# Substitutions in a minibinder against a SiaC family protein

The starting design is a 66-residue minibinder that lays two helices against a mostly helical face of its target, a SiaC family regulatory phosphoprotein domain-containing protein from Cytophagales.

Target sequence: MLRPLHLERKPDTPAVKFDLNGTLSVAGRSLPENAESFYKPLIDWVDRYADTAEPAVTVLTIELEYFNSSSVKQILMILLKLEELHRKEGKEVQVIWSYNQDDELMEMKGREMESLIDLPFSMQAYSL

Starting binder sequence: SEAERQYIRAQIGLFQEDLAVDQSDLRKSEAAGRRGDTPEGRQERASLRLLIARTKKVIAELQAML

Here is the predicted structure of the unmutated complex.
Amino acid sequence: MLRPLHLERKPDTPAVKFDLNGTLSVAGRSLPENAESFYKPLIDWVDRYADTAEPAVTVLTIELEYFNSSSVKQILMILLKLEELHRKEGKEVQVIWSYNQDDELMEMKGREMESLIDLPFSMQAYSL
Amino acid sequence: SEAERQYIRAQIGLFQEDLAVDQSDLRKSEAAGRRGDTPEGRQERASLRLLIARTKKVIAELQAML
Repeated sequence: MLRPLHLERKPDTPAVKFDLNGTLSVAGRSLPENAESFYKPLIDWVDRYADTAEPAVTVLTIELEYFNSSSVKQILMILLKLEELHRKEGKEVQVIWSYNQDDELMEMKGREMESLIDLPFSMQAYSL
Repeated sequence: SEAERQYIRAQIGLFQEDLAVDQSDLRKSEAAGRRGDTPEGRQERASLRLLIARTKKVIAELQAML
């Protein structure tokens, strides 16, 4: 029995809201001391969700002000599992990469992930 | 254009950095022995190998645009 996964934002770890209706989000800063430990429940959740998903459409929003290199790999692993869901008959996954319009590096990192992951990305710039 | 080429070079640099980290992580995971012989460890190595292959392909494509 899969339940929603909600984690509160902390200074060095993002807010997480993974709902069974297909609305998934990660927002904030990702500087965990141990990225594997922080992201393991997210990866396990997505693995189970991809096996059992009822919604036809899943949207993952990533809005990170900053992340370290160890977090990049964990995020890419989540996205690889969502590729598996996207390939299933009647299923679709979309990624929203939300970034500050003045943050060229974060935009470039989003384009980098888009290049490595076979999912449709929507690049969404915001202003503060 | 010159600006476009500079942007492509910056992208290549970022991918090269990621590639080096992923290759190092794969070597460490392969060296884990019995500790790495778990479903999670096997999936980690499979994911790293896939990302390494995709990253090399993207780097080659970007280099060809210069």

On the binder's first helix, Leu14 rests against target Met108 and Glu112, Phe15 meets Glu112, Ser115 and Leu116, and Asp25 pairs with Lys73. On its second, Ser47, Leu48 and Leu51 cover target Met77, Lys73, Leu76 and Leu80, while Arg54 forms a salt bridge with Glu83. All structures and outcomes here are computed, and none has been checked by experiment.

Each variant is made from, and compared with, the best design so far. Substituted positions always belong to the binder.

## Gln43 to Arg

Changing Gln43 to Arg, on the second helix, is expected to hurt. The glutamine hydrogen bonds to target Lys81, whereas the variant cannot be placed reliably. A positive charge beside that lysine is a plausible cause.

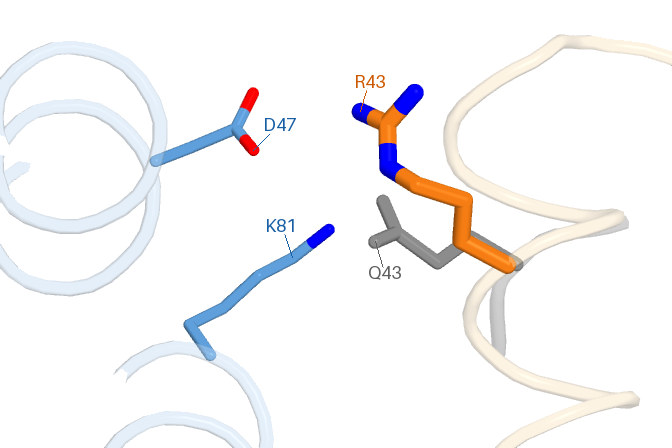
Gln43 to Arg near target Asp47 and Lys81, with the old side chain gray, the new one orange and target residues blue. Here and below, any dashes link polar atoms that lie close in one sampled model; some don't hold up in repeat predictions, and the text doesn't count them.

## Leu50 to Ile

Leu50 to Ile, also on the second helix, is predicted to diminish binding sharply. The leucine only grazes target Leu80, and the variant's placement is uncertain. So light a contact does not explain the loss, although isoleucine's branching near the backbone may suit the helix less well.

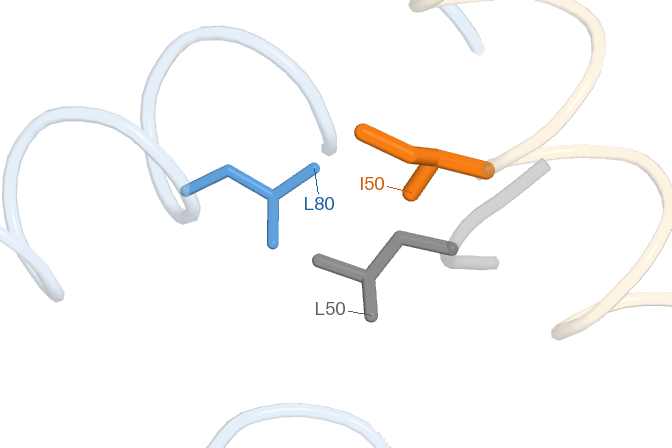
Leu50 to Ile beside target Leu80.

## Val21 to Asp

With Val21 to Asp on the first helix, the modelled interface deteriorates badly. Valine brushes target Lys73, so an acid might seem a natural partner, yet no dependable binding arrangement emerges. Partly burying a charge may cost more than pairing could repay.

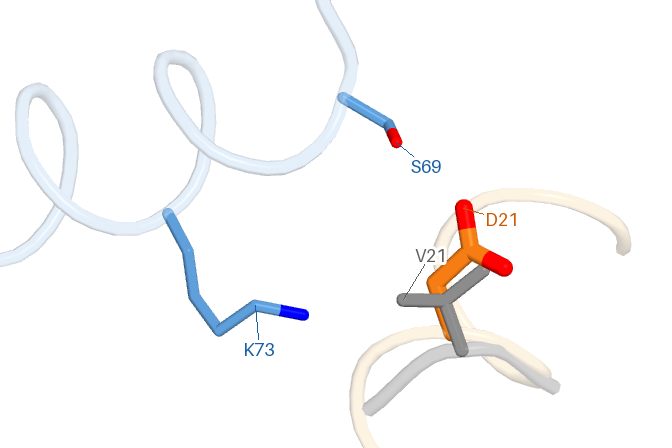
Val21 to Asp near target Ser69 and Lys73, with the variant laid onto the earlier design's pose.

## Glu44 to Lys

Glu44 to Lys, on the second helix, is computed to be unfavorable. The glutamate lies near the like charge of target Glu36, but reversing it leaves the docking uncertain. Lysine may simply trade one repulsion for another, since target Lys73 is also nearby.

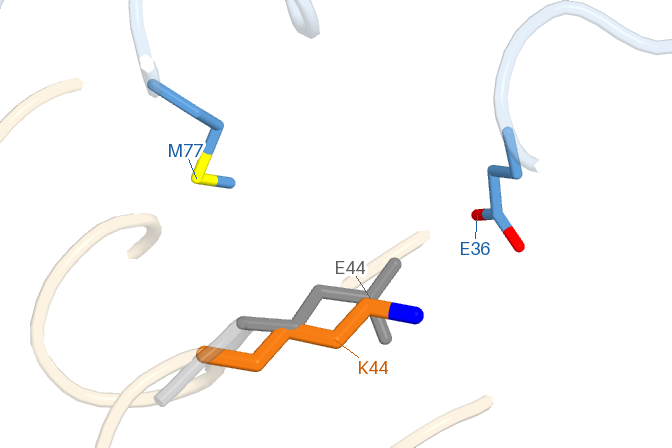
Glu44 to Lys near target Glu36 and Met77.

## Asp18 to Leu

Replacing Asp18 with Leu on the first helix is predicted to boost binding. The aspartate sits close to target Glu112, acid against acid, while the leucine nestles against target Leu76. Relief of repulsion and new hydrophobic contact probably both contribute. The substitution is carried forward.

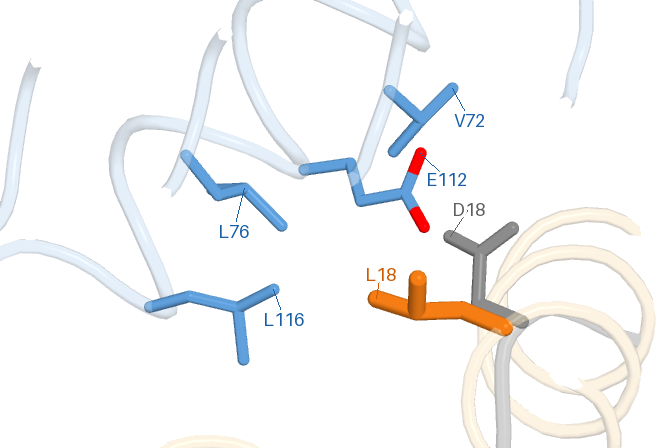
Asp18 to Leu among target Val72, Leu76, Glu112 and Leu116.

## Gln11 to Leu

The variant with Gln11 to Leu, on the first helix, is less likely to bind, by the model. Glutamine touches target Met108, and leucine adds Leu105 and Lys109. Elsewhere, binder Tyr7 reaches target Glu104 and Leu105, binder Leu14 leaves Met108 for Ser69, and binder Leu48 loses Met77. The added contacts seem to come with a shift to a poorer fit.

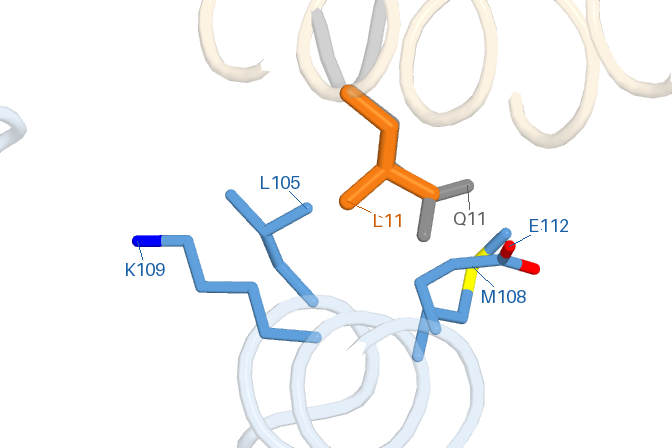
Gln11 to Leu near target Leu105, Met108, Lys109 and Glu112, with the old binder laid onto the new pose.

## Leu48 to Gln

Leu48 to Gln, on the second helix, is expected to hurt. Leucine lies against target Lys73 and Met77, and glutamine keeps only Met77. A polar amide is probably a poorer cover for the hydrocarbon stem of the lysine.

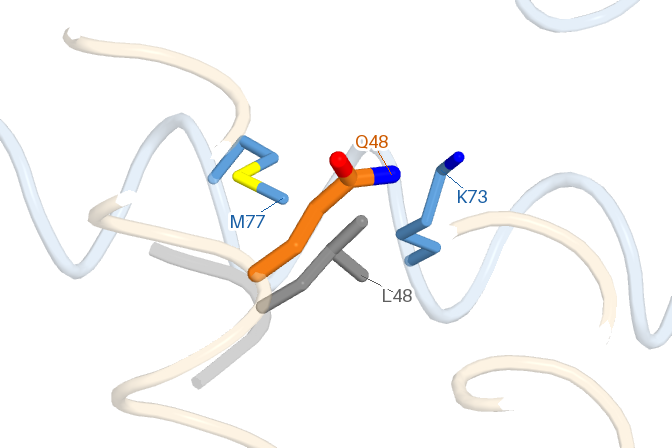
Leu48 to Gln beside target Lys73 and Met77.

## Ser47 to Ala

Ser47 to Ala, on the same helix, leaves predicted binding about the same. Serine touches target Met77, whereas alanine only skims Leu80, and binder Leu48 also loses Met77. The hydroxyl appears dispensable, but with no gain the serine stays.

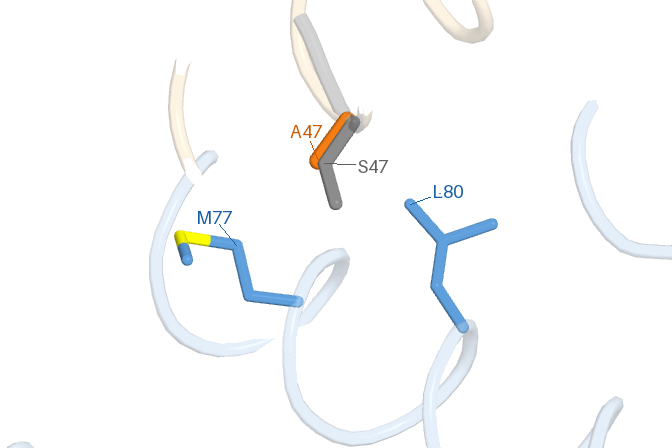
Ser47 to Ala near target Met77 and Leu80.

## Leu51 to Val

Shortening Leu51 to Val, on the second helix, is computed to be unfavorable. Leucine spans target Leu76 and Leu80, but valine reaches only Leu76, and binder Ser47 and Leu48 both lose Met77. The smaller side chain seems to underfill this hydrophobic patch.

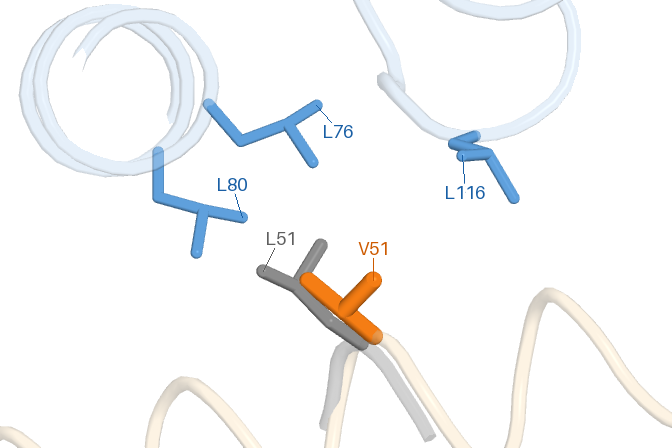
Leu51 to Val near target Leu76, Leu80 and Leu116.

## Leu51 to Lys

Leu51 to Lys makes the design far less likely to bind, by the model. In place of a leucine seated on target Leu76 and Leu80, the variant has no well-defined fit. A charged group is presumably costly to bury among these nonpolar side chains.

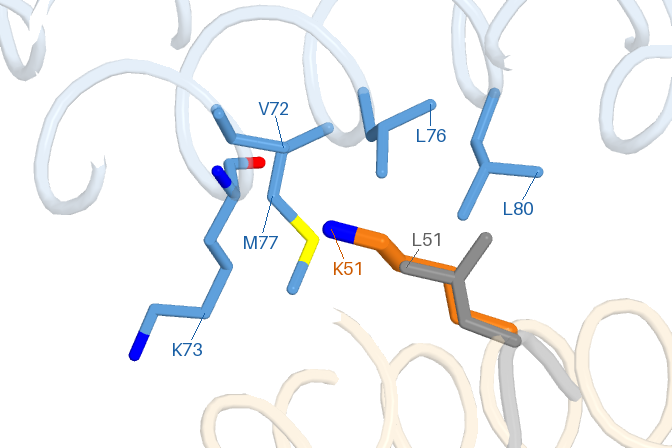
Leu51 to Lys near target Lys73, Leu76, Met77 and Leu80, with the variant laid onto the earlier design's pose.

## Glu44 to Tyr

The modelled interface improves with Glu44 to Tyr. In the best design so far, the glutamate forms a salt bridge with target Lys73 but remains close to Glu36. Tyrosine hydrogen bonds to Lys73 and lays its ring against Met77. It likely gains by adding nonpolar contact while shedding the repulsion, and it is kept alongside Leu18.

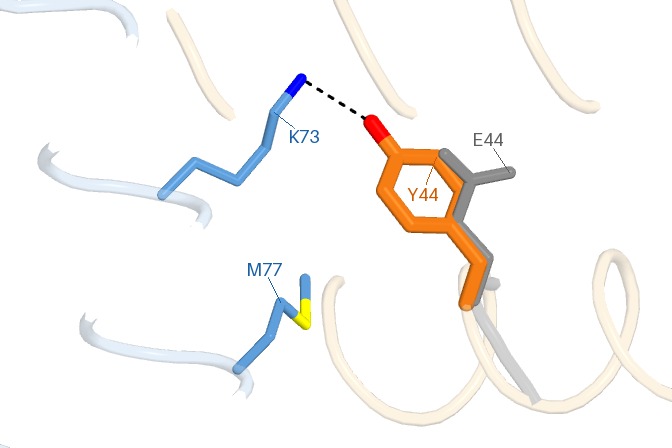
Glu44 to Tyr beside target Lys73 and Met77.

## Leu51 to Trp

Leu51 to Trp is predicted to diminish binding severely. Leucine fits against target Leu76 and Leu80, while the tryptophan variant cannot be positioned with confidence. Although hydrophobic, the double ring is probably too large for the space.

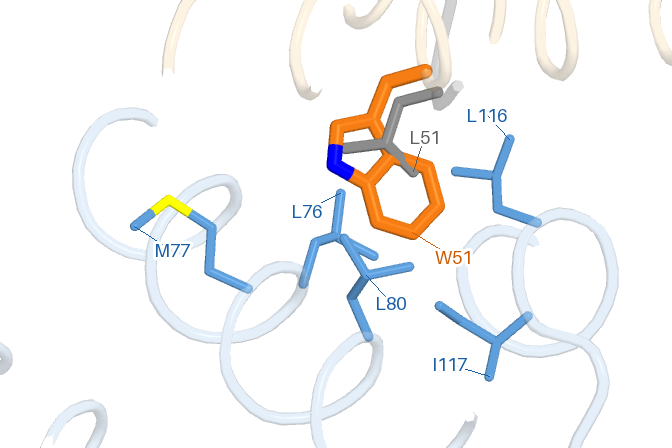
Leu51 to Trp among target Leu76, Met77, Leu80, Leu116 and Ile117.

## Ser24 to Ala

Ser24 to Ala, on the first helix, is computed to be roughly neutral. Neither side chain makes lasting contact with the target, which fits the outcome. Serine is retained.

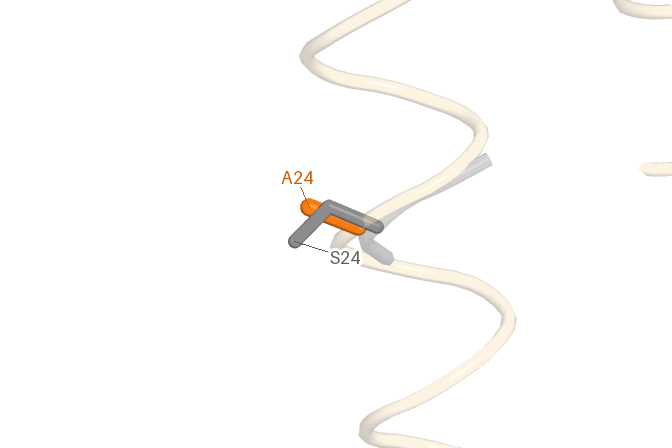
Ser24 to Ala, with no target residue close enough to be drawn.

## Tyr44 to Phe

The modelled interface is about as good with Tyr44 to Phe. The hydrogen bond to target Lys73 disappears, but the ring rests against both Lys73 and Met77. This suggests that the ring matters more than the hydroxyl. Tyrosine stays.

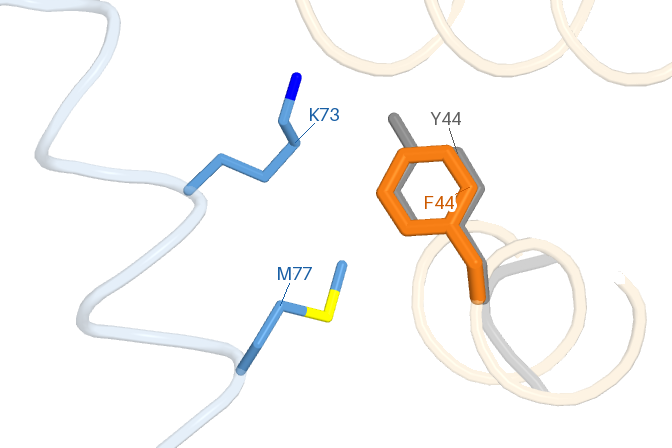
Tyr44 to Phe beside target Lys73 and Met77.

## Tyr44 to Trp

Tyr44 to Trp is expected neither to help nor to hurt appreciably. Tryptophan gives up the hydrogen bond and leans on target Lys73 and Met77, while binder Leu48 gains contact with Lys73. The site evidently has room for different aromatic rings, and tyrosine remains in place.

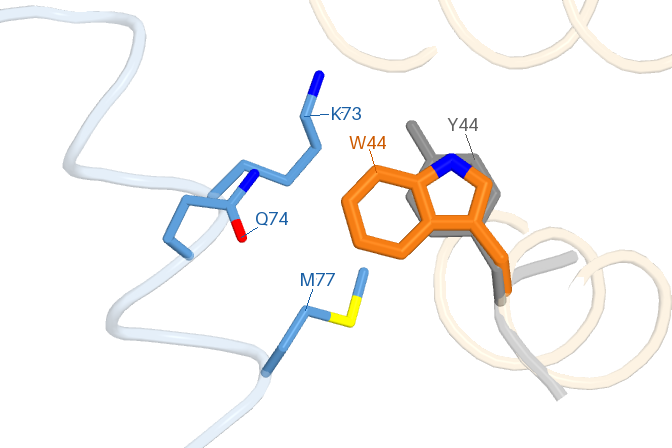
Tyr44 to Trp near target Lys73, Gln74 and Met77.

## Gln43 to Leu

Gln43 to Leu is computed to be strongly unfavorable. At this stage the glutamine only brushes target Lys81 and Glu84, and leucine keeps a faint contact with Lys81. That small difference does not account for the loss. Taken with the arginine variant, it suggests that these charged surroundings prefer a neutral polar side chain.

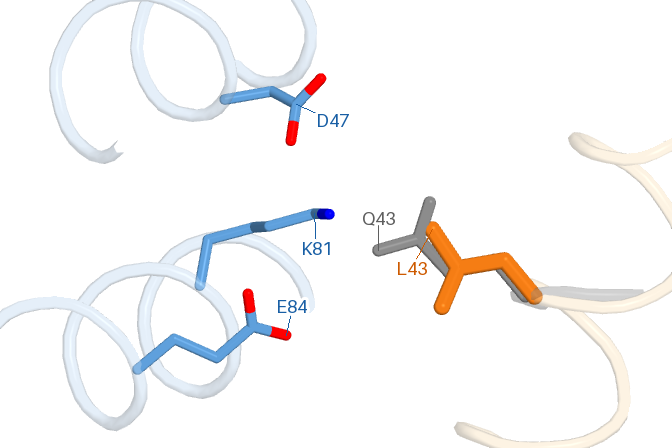
Gln43 to Leu near target Asp47, Lys81 and Glu84.

## Leu14 to Asn

Leu14 to Asn, on the first helix, is expected to help. Leucine rests on target Met108, whereas asparagine lies against Glu112 and hydrogen bonds to it. An uncharged amide can donate to this carboxylate, which apparently outweighs the lost hydrophobic contact. Asn14 joins Leu18 and Tyr44 in the best design so far.

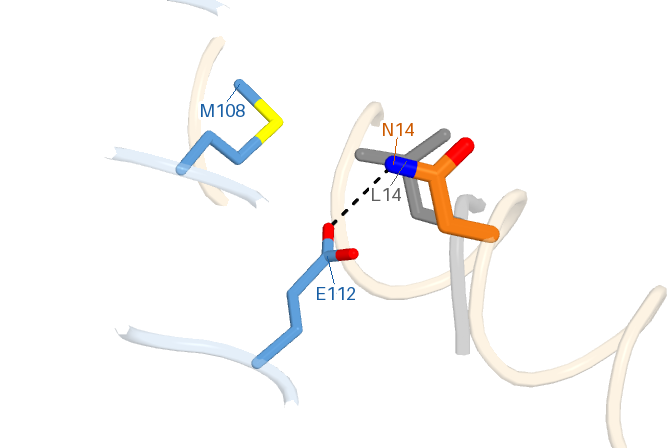
Leu14 to Asn beside target Met108 and Glu112.

## Leu51 to Phe

With Leu51 to Phe, the modelled interface deteriorates. Phenylalanine keeps target Leu76 and Leu80 and adds Met77 and Ile117, and binder Leu50 settles against Leu80. However, binder Tyr7 loses target Met108 and binder Leu18 loses Leu76. The ring may gain locally while levering the first helix away.

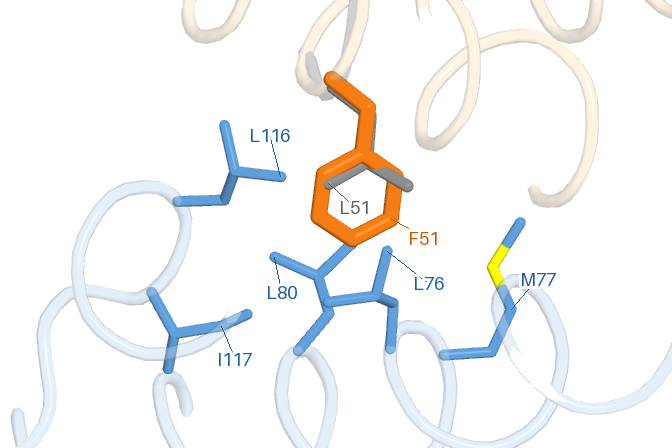
Leu51 to Phe among target Leu76, Met77, Leu80, Leu116 and Ile117.

## The final design

The best design overall combines Leu14 to Asn, Asp18 to Leu and Glu44 to Tyr. It is far more likely to bind than the starting design, by the model, and its interface is predicted with confidence.

Final binder sequence: SEAERQYIRAQIGNFQELLAVDQSDLRKSEAAGRRGDTPEGRQYRASLRLLIARTKKVIAELQAML

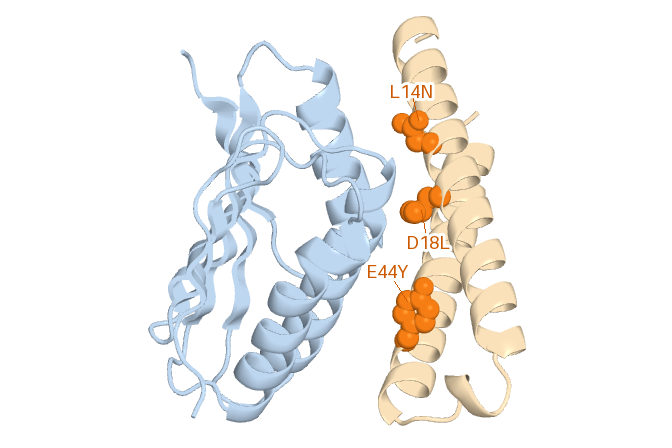
The whole final complex, with the target pale blue, the binder pale orange and the side chains that differ from the start as orange spheres.

## What the predictions favor

The predictions favor closely fitted hydrophobic cover for target Leu76, Met77 and Leu80. On the binder, this means leucine at positions 18, 48 and 51 and an aromatic ring at 44. Position 51 is especially selective, as smaller, larger and charged replacements all fare worse.

Around this patch, neutral amides are favored: binder Asn14 for target Glu112, and Gln43 for Lys81. The final model also pairs binder Asp25 with target Lys73 and Arg54 with Glu83 and Asp118, and sets Tyr7 on Met108, Phe15 on Glu112 and Leu116, and Val58 on Ser115, though these binder positions are untested. Positions 24 and 47 tolerate alanine.

The predictions disfavor like charges in close proximity, aspartate at 21, isoleucine at 50, and hydrophobic additions that gain local contact while disturbing the fit elsewhere, as with leucine at 11 or phenylalanine at 51.